How does an antibody grip a surface where greasy side chains, exposed backbone and charges of both signs lie close together? That was the problem posed by this site on a nucleotidyltransferase domain-containing protein from a Chloroflexota bacterium.

The target was: MQSDASAMISEAKHAILEKAGKHVRLLVLYGSEARREATPESDIDLLVVLDVRDASAEQLMEDAVYDVMWKHGFPRLVSLCFMTAGDFQRQSQRGYSFVRNVEEEGIVLWQAA

The starting antibody Fv, VH and VL, was: VH: QVQLVQSGAEVKKPGSSVKVSCKASGGSISRLAISWVRQAPGQGLEWMGWIIAIIDAINYAQKFQGRVIITADESSNTAYMELNSLKSEDTAVYYCAKIKAHYSWEAREQRLIALEIWGQGTMVTVSS VL: DIVLTQTPLSLPVSLGDQASISCRSSQSLLDSGGNNWLHWYLQKPGQSPKLLIYKASNRYSGVPDRFSGSGSGTDFTLKISRVEAEDLGVYFCSQSLSNESFTFGAGTKLELK

Modelled complex:
């Protein structure tokens, strides 16, 4: 049913939520071209929307996702982008292209209730 | 651009099952929201269910709950719809389609909206 | 279930005519964000349906500008400003207010007089 990449993304989601889930408001799989310039087709871009920026928690999530990629032999690279819920809301209200593309093309992997 | 190519026409007897395939190109099936819709001869469209394999999300229309199984196989980049316990009224063209998704931050909702890219259809005829 | 009622069920035209097709919903399709979750498809003879209009008024990529959608809430209209032979077929409206139920109108057959 799932390939190594799909299993890797599922594990990355769970690892992110395990390490910092109480601070995560939204986790979205989005296209690499949603922000600005083309990236390699193999990259997997995840947006992590947090209550607040927290360098320690962000590093834990980066490390956990790296470990997941290593376990799967790096079939594709997973890239994390962090932003606060406040910034997401402001950019959504202003119609900025990155957040608009996330809303139009992204697949929500998880969101807080 | 994503393209969806379906398996060929099938003739089935009542009580049997059919499994229709939907192969994607130009994108990964697991990262797509895929809907299944059917159309009986000379009739309108009827939604059967959808799948988003990357998040293990599947939803079936109430009418087909218990008879339909929708799956995806990432290694073959193919989605499947299996309909069991076929009856003559299941004679129809079966379509897969990519769903255009939309996430609303204000509503905290991911909405599956329009069927933007359609397969060519698979005629399934159920006759004695 | 949300019921969509299309009128007329059959619309005979001459080429070059303006055509207008109505879709009425049993419930409002307007959400709190100002989006109307009503869509239009054309199915030409022997072909699969194709998306024309999404969210009431947005033309899908490649759809000629002679097609326009309008309306809000429960009443929606698809207009064709100048019917061409390639426009003949059956038009369906559909709604996607909930991810758990998608419904279609019965269709409007646009055909030559």
């Amino acid at each position: 049913m799932q390939s190594d990449a799909s299993a890797m993304i599922s594990e990355a989601k769970h690892a992110i939520l395990e390490k910092a889930g109480k601070h995560v408001r939204l986790l979205v799989l989005y296209g690499s071209e949603a922000r600005r310039e083309a990236t390699p087709e193999s990259d997997i871009d995840l947006l992590v929307v947090l209550d607040v920026r927290d360098a320690s928690a962000e590093q834990l999530m980066e490390d956990a996702v790296y470990d997941v990629m290593w376990k799967h032999g790096f079939p594709r690279l997973v890239s994390l982008c962090f932003m606060t819920a406040g910034d997401f809301q402001r950019q959504s209200q202003r119609g900025y292209s990155f957040v608009r593309n996330v809303e139009e093309e992204g697949i929500v992997l998880w969101q807080a209730a | 651009q994503v393209q969806l190519v379906q398996s060929g026409a099938e003739v089935k007897k009542p009580g049997s099952s059919v499994k229709v395939s939907c192969k994607a190109s130009g994108g990964s099936i697991s990262r797509l929201a895929i809907s299944w819709v059917r159309q009986a001869p000379g009739q309108g469209l009827e939604w059967m269910g959808w799948i988003i394999a990357i998040i293990d999300a599947i939803n079936y229309a109430q009418k087909f709950q218990g008879r339909v199984i929708i799956t995806a196989d990432e290694s073959s980049n193919t989605a499947y719809m299996e309909l069991n316990s076929l009856k003559s009224e299941d004679t129809a063209v079966y379509y897969c389609a990519k769903i255009k998704a939309h996430y609303s931050w204000e509503a905290r909702e991911q909405r599956l909206i329009a069927l933007e890219i359609w397969g060519q259809g698979t005629m399934v005829t159920v006759s004695s | 279930d949300i019921v969509l009622t299309q009128t007329p069920l059959s619309l005979p035209v001459s080429l070059g005519d303006q055509a207008s097709i109505s879709c009425r919903s049993s419930q409002s399709l307007l959400d709190s964000g100002g989006n109307n979750w009503l869509h239009w498809y054309l199915q030409k003879p022997g072909q699969s349906p194709k998306l024309l209009i999404y969210k009431a008024s947005n033309r899908y990529s490649g759809v000629p500008d002679r097609f326009s959608g309008s309306g809000s809430g429960t009443d929606f209209t698809l207009k064709i400003s100048r019917v061409e032979a390639e426009d003949l077929g059956v038009y369906f409206c559909s709604q996607s207010l909930s991810n758990e139920s998608f419904t279609f109108g019965a269709g409007t057959k646009l055909e030559l007089k």

Every structure here was modelled and every binding outcome predicted from those models, with nothing measured. Numbering ran sequentially along each chain, and antibody residues are marked VH or VL.

At the outset, VH CDR-H3 lay against target strand residues including L26, V108 and Q111 and reached the nearby helices, while CDR-H2 covered target I9, L29, I107 and L109.

The first step was Q to I at position 110 of VH, in CDR-H3. The glutamine had rested on target I107 and V108 and hydrogen-bonded to the V108 backbone. Against the running best, the variant lost heavily on predicted affinity. It had no reliable modelled position on the target. Isoleucine's side chain cannot hydrogen-bond, so it may have left that backbone without a partner.

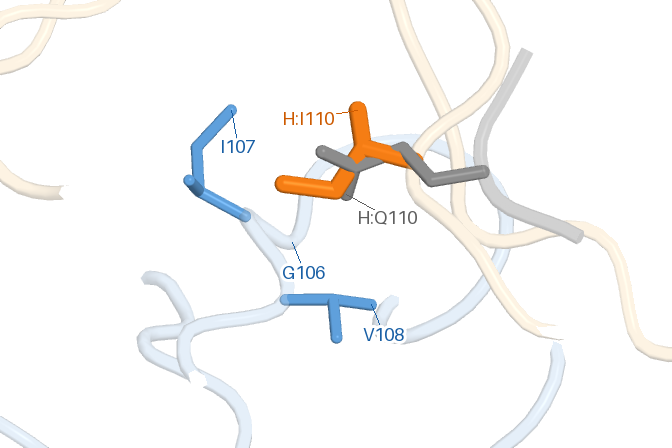
VH Q to I at position 110 is overlaid on the earlier pose, with the old side chain gray, the new one orange and target G106, I107 and V108 blue. Throughout, dashed lines are the polar contacts of just the one model drawn; some don't hold up in repeat predictions, and the text doesn't count them.

Step two changed VH A to R at position 101, H to D at 102 and Y to G at 103. The alanine had grazed target E103, E104 and I107, and the histidine had leaned on E103. The tyrosine had contacted target L26 and V108, paired backbones with E103 and hydrogen-bonded to Q111. This variant's predicted binding was far weaker than that of the running best. No dependable complex emerged. Losing the ring or putting an acid beside target E103 could each have hurt.

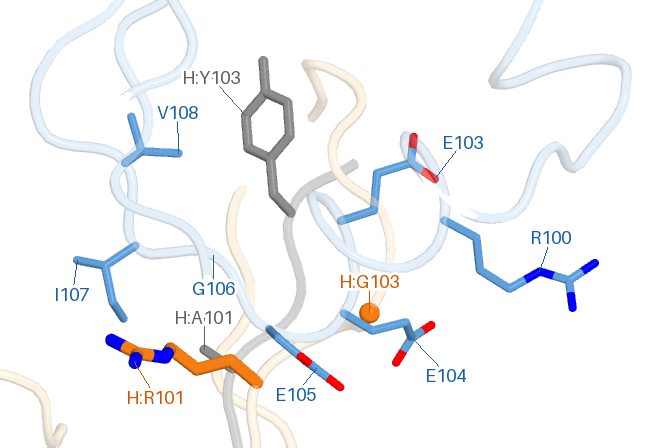
VH Y to G at position 103 and A to R at 101 are overlaid on the earlier pose near target E103, E104, I107 and V108.

Step three combined VH I to D at position 54, H to E at 102 and Y to F at 103. The CDR-H2 isoleucine had sat against target S6, I9 and L29, while the other two met target E103 and the tyrosine also bonded to Q111. So edited, the antibody was expected to bind much less strongly. Its placement was uncertain. An acid on a greasy patch, another beside glutamate and a missing hydroxyl were all plausible causes.

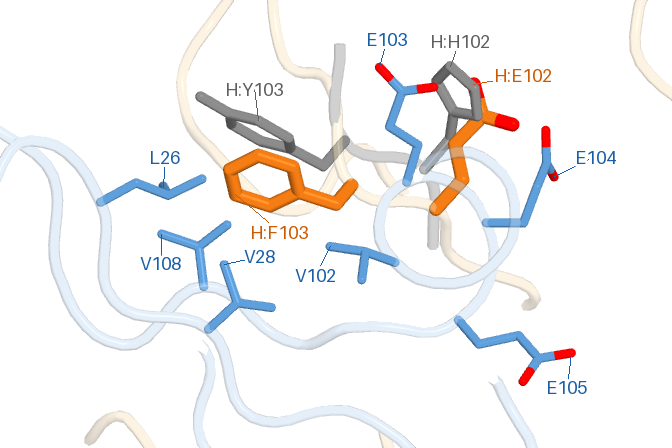
VH Y to F at position 103 and H to E at 102 are overlaid on the earlier pose near target L26, E103, E104 and V108.

Step four made VH I to Q at position 54, A to H at 101 and W to Y at 105. The first two had the contacts just described, and the tryptophan had nestled among target L26, V49, A85, F88 and Q89. What this did to predicted binding was reduce it sharply. Without a trustworthy structure, I could only suspect that a smaller ring and a polar glutamine covered their hydrophobic patches poorly.

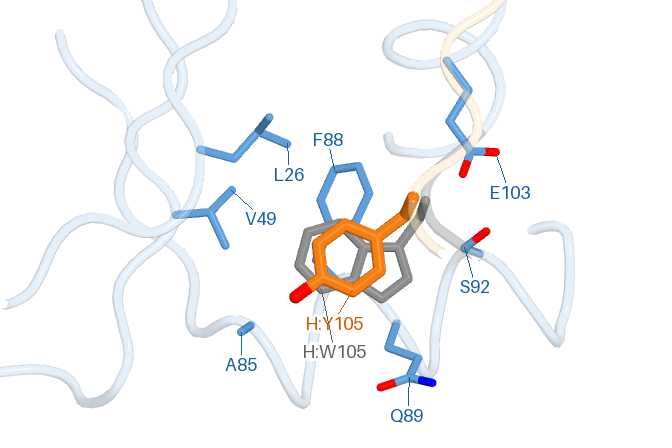
VH W to Y at position 105 is shown with target L26, V49, A85, F88 and Q89.

Step five brought VH K to D at position 98 and A to K at 101, with VL S to N at 101, in CDR-L3. Only the alanine had touched the target, and lightly. Predicted engagement intensified, and this variant became the running best.

The antibody shifted, and VH D98 formed a salt bridge with target R36, which VH V2 now touched too. VH R31 left the like-charged target R76, gaining a salt bridge to E33 and a hydrogen bond to S6. VH K101 only brushed the target, and VL N101 made no lasting contact. Better charge pairing seemed the likely reason, although no substitution was tested alone.

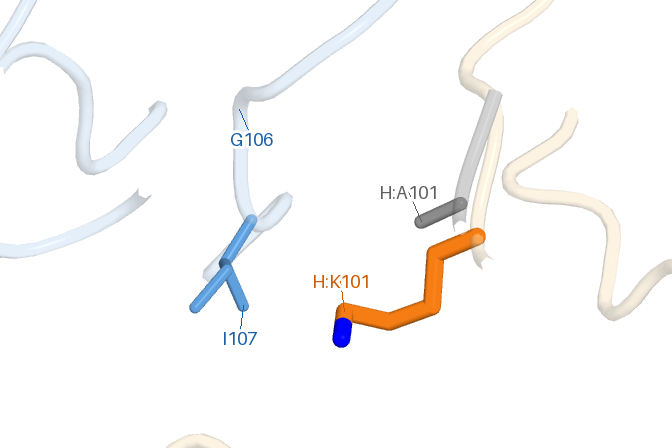
VH A to K at position 101 is shown with target G106 and I107.

Step six was VH I to V at position 55, a CDR-H2 residue resting on target L109. Against the running best, it roughly tied on predicted affinity and was not kept. Valine still reached L109, which apparently sufficed. Elsewhere, VH I54 lost touch with target S6, and VH Q110 gained a hydrogen bond to the target G106 backbone.

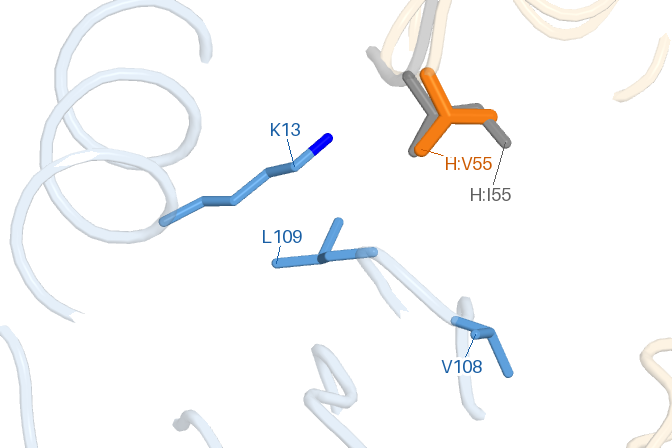
VH I to V at position 55 is shown with target K13, V108 and L109.

Step seven changed VH R to K at position 31, R to Q at 108 and E to W at 116. VH R31, in CDR-H1, had bonded to target S6 and E33 and lain against L29 and I107. The VH R108 backbone had hydrogen-bonded to target Q111, and VH E116 had skimmed target R36. The computed binding was weaker than that of the running best. The E33 salt bridge and Q111 bond survived, but lysine missed S6 and L29, and VH I54 slipped off target S6 and L109. Arginine's broader reach may have mattered, though the other substitutions could have contributed.

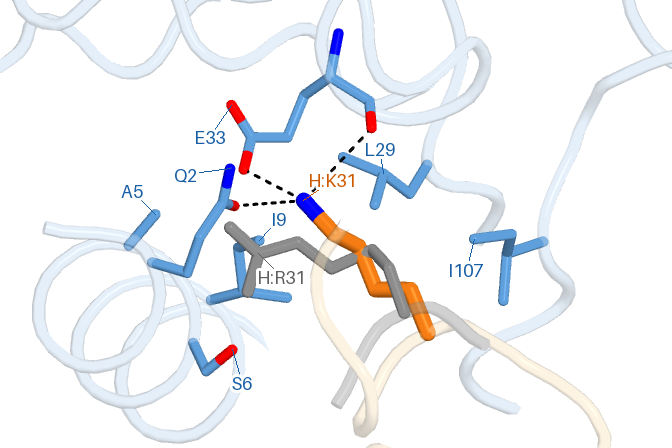
VH R to K at position 31 is shown with target S6, L29, E33 and I107.

Step eight took VH I to W at position 55, D to L at 98 and R to Y at 108. Their target partners had been L109, R36 and Q111, respectively. With these substitutions, the antibody was predicted to bind far less strongly. It could not be placed with confidence. Leucine could not sustain the salt bridge, and tryptophan may have crowded L109.

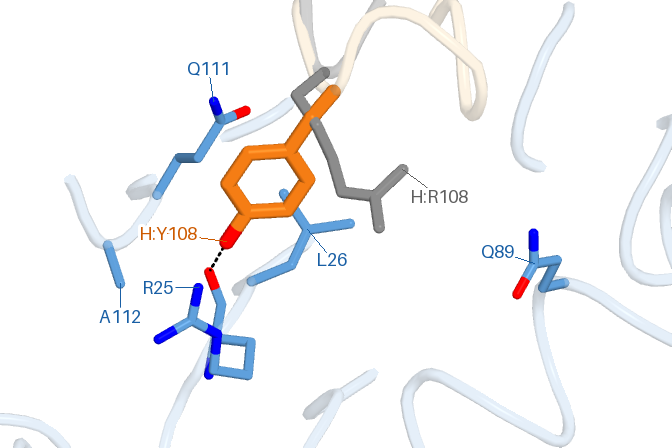
VH R to Y at position 108 is shown with target R25, Q111 and A112.

Step nine was VH Q to Y at position 110, where glutamine had touched target V108 and bonded to its backbone. The effect on modelled binding was to reduce it. Tyrosine kept both contacts and added a bond to the target G106 backbone, but VH S30 and I54 lost target S6, and VH L32 lost target R36. A polar tip perhaps explained why it fared better than isoleucine had, while its bulk may have displaced the other loops.

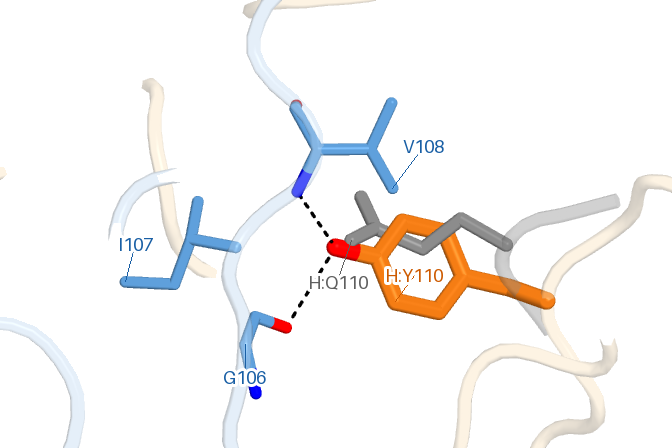
VH Q to Y at position 110 is shown with target G106, I107 and V108.

Step ten joined VH R to Y at position 31, I to E at 55 and Q to W at 110. The arginine had bridged to target E33, the isoleucine had covered L109, and the glutamine had held V108. Predicted engagement waned steeply. No credible arrangement was found, leaving a lost charge pair, an acid against leucine and an oversized ring as possible explanations.

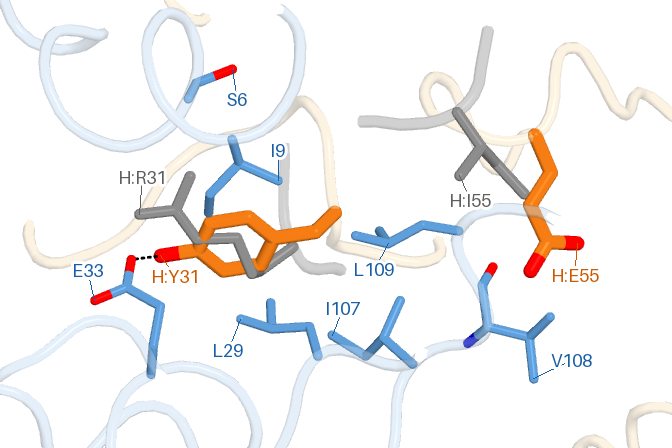
VH R to Y at position 31 and I to E at 55 are shown with target S6, E33, I107 and L109.

Step eleven made VH K to H at position 101, R to Y at 108 and E to D at 116. The lysine had grazed target E104 and I107, the arginine's backbone had bonded to Q111, and the glutamate had brushed R36. Against the running best, the variant lost on predicted affinity. Yet tyrosine kept the Q111 bond and added hydrogen bonds to the target R25 and A112 backbones, and VH H102 gained one to the target E103 backbone. The new histidine touched only lightly, and aspartate had no steady partner. These contacts did not explain the loss.

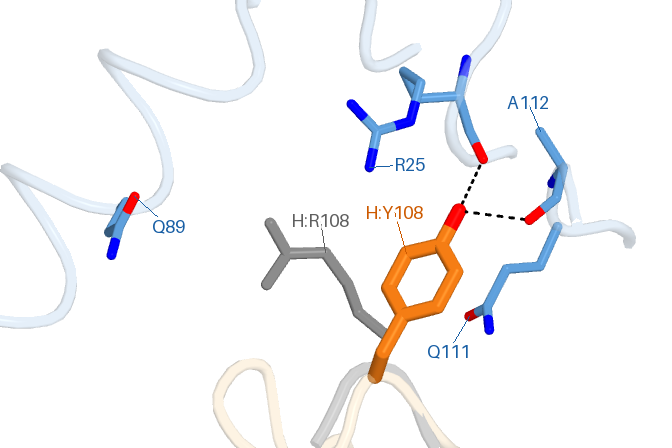
VH R to Y at position 108 is shown with target R25, Q89, Q111 and A112.

Step twelve changed VH I to Q at position 55, K to R at 100 and I to L at 117. The first had covered target L109, the second had no regular contact, and the third had just reached target R36. This variant's expected binding was much weaker than that of the running best. Its position was unresolved. A polar amide against L109 was one suspect, alongside altered CDR-H3 shape.

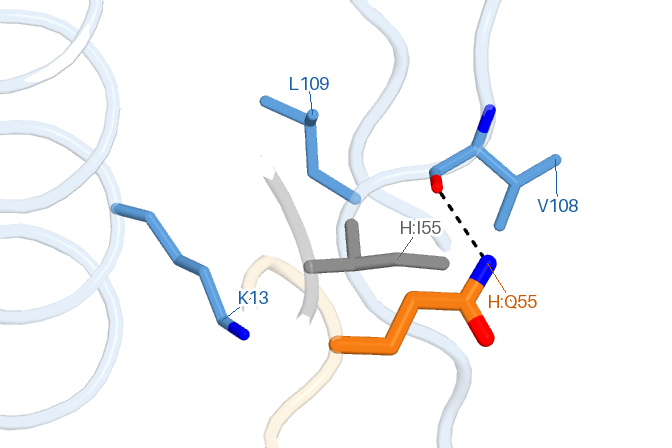
VH I to Q at position 55 is shown with target K13, V108 and L109.

Step thirteen was VH L to W at position 32, in CDR-H1, where leucine had lain against target R36. With this substitution, the antibody was predicted to bind more strongly, and it became the running best. Tryptophan also lay against R36, while VH H102 eased off target E103. An indole offers arginine a broad, electron-rich face, so a cation–π attraction was a reasonable inference.

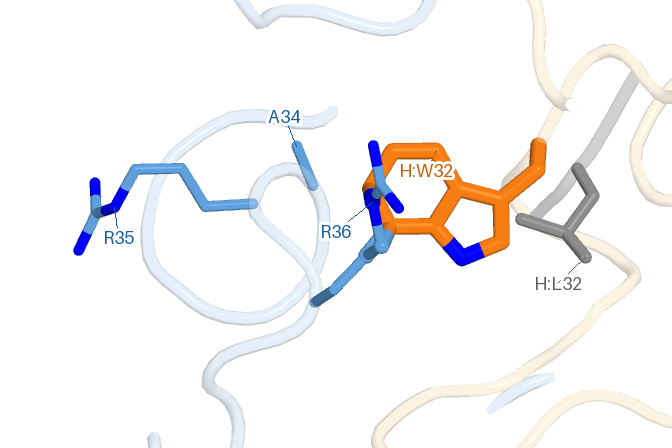
VH L to W at position 32 is shown with target A34, R35 and R36.

Step fourteen combined VH A to V at position 33, I to L at 52 and I to L at 99, one in each CDR. None had been in steady contact with the target. Computed engagement intensified, and all three were kept. VH L52 now grazed target I107, the other two stayed clear, and VH H102 settled back onto target E103. Direct contacts explained little, so repacking beneath the loops may have been responsible.

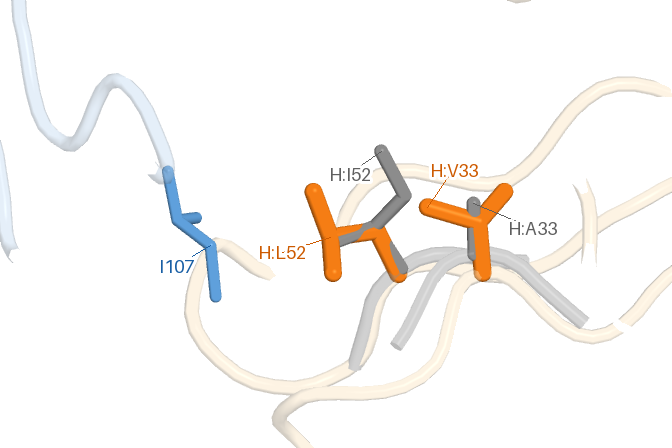
VH I to L at position 52 and A to V at 33 are shown with target I107.

That variant was the overall best, with predicted binding far stronger than at the start. It carried VH W32, V33, L52, D98, L99 and K101, together with VL N101.

Its sequence was: VH: QVQLVQSGAEVKKPGSSVKVSCKASGGSISRWVISWVRQAPGQGLEWMGWILAIIDAINYAQKFQGRVIITADESSNTAYMELNSLKSEDTAVYYCADLKKHYSWEAREQRLIALEIWGQGTMVTVSS VL: DIVLTQTPLSLPVSLGDQASISCRSSQSLLDSGGNNWLHWYLQKPGQSPKLLIYKASNRYSGVPDRFSGSGSGTDFTLKISRVEAEDLGVYFCSQSLSNENFTFGAGTKLELK

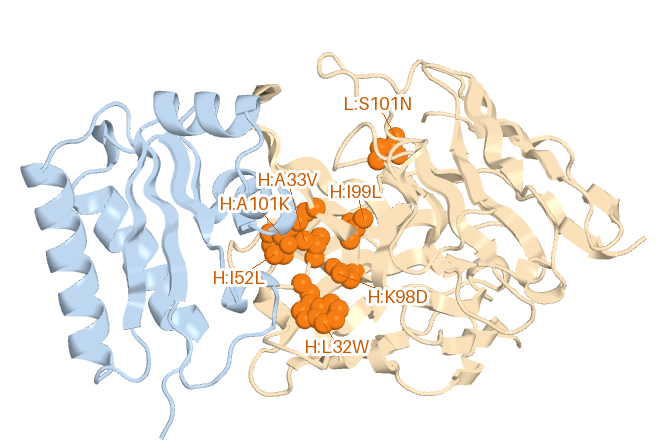
The whole final complex is shown with the target pale blue, the antibody pale orange and the side chains that differ from the start as orange spheres.

So what did this target want? The predictions favored complementary partners for its charges: arginine at VH 31 for target E33 and S6, and aspartate at VH 98 with tryptophan at VH 32 for target R36. They favored aliphatic side chains at VH 54 and 55 against target I9 and L109, with valine tolerated at 55, and a slender, polar glutamine at VH 110 for the target V108 backbone. The best models also kept aromatic VH Y103 and W105 around target L26, although these, like VH I54, were only ever changed alongside other positions.

The predictions disfavored isoleucine or tyrosine at VH 110. They also went against combinations that put polar groups on the greasy patches, placed acids at VH 102 beside target E103, shrank the CDR-H3 aromatics or removed a salt bridge. Extra hydrogen bonds alone did not ensure better predicted binding.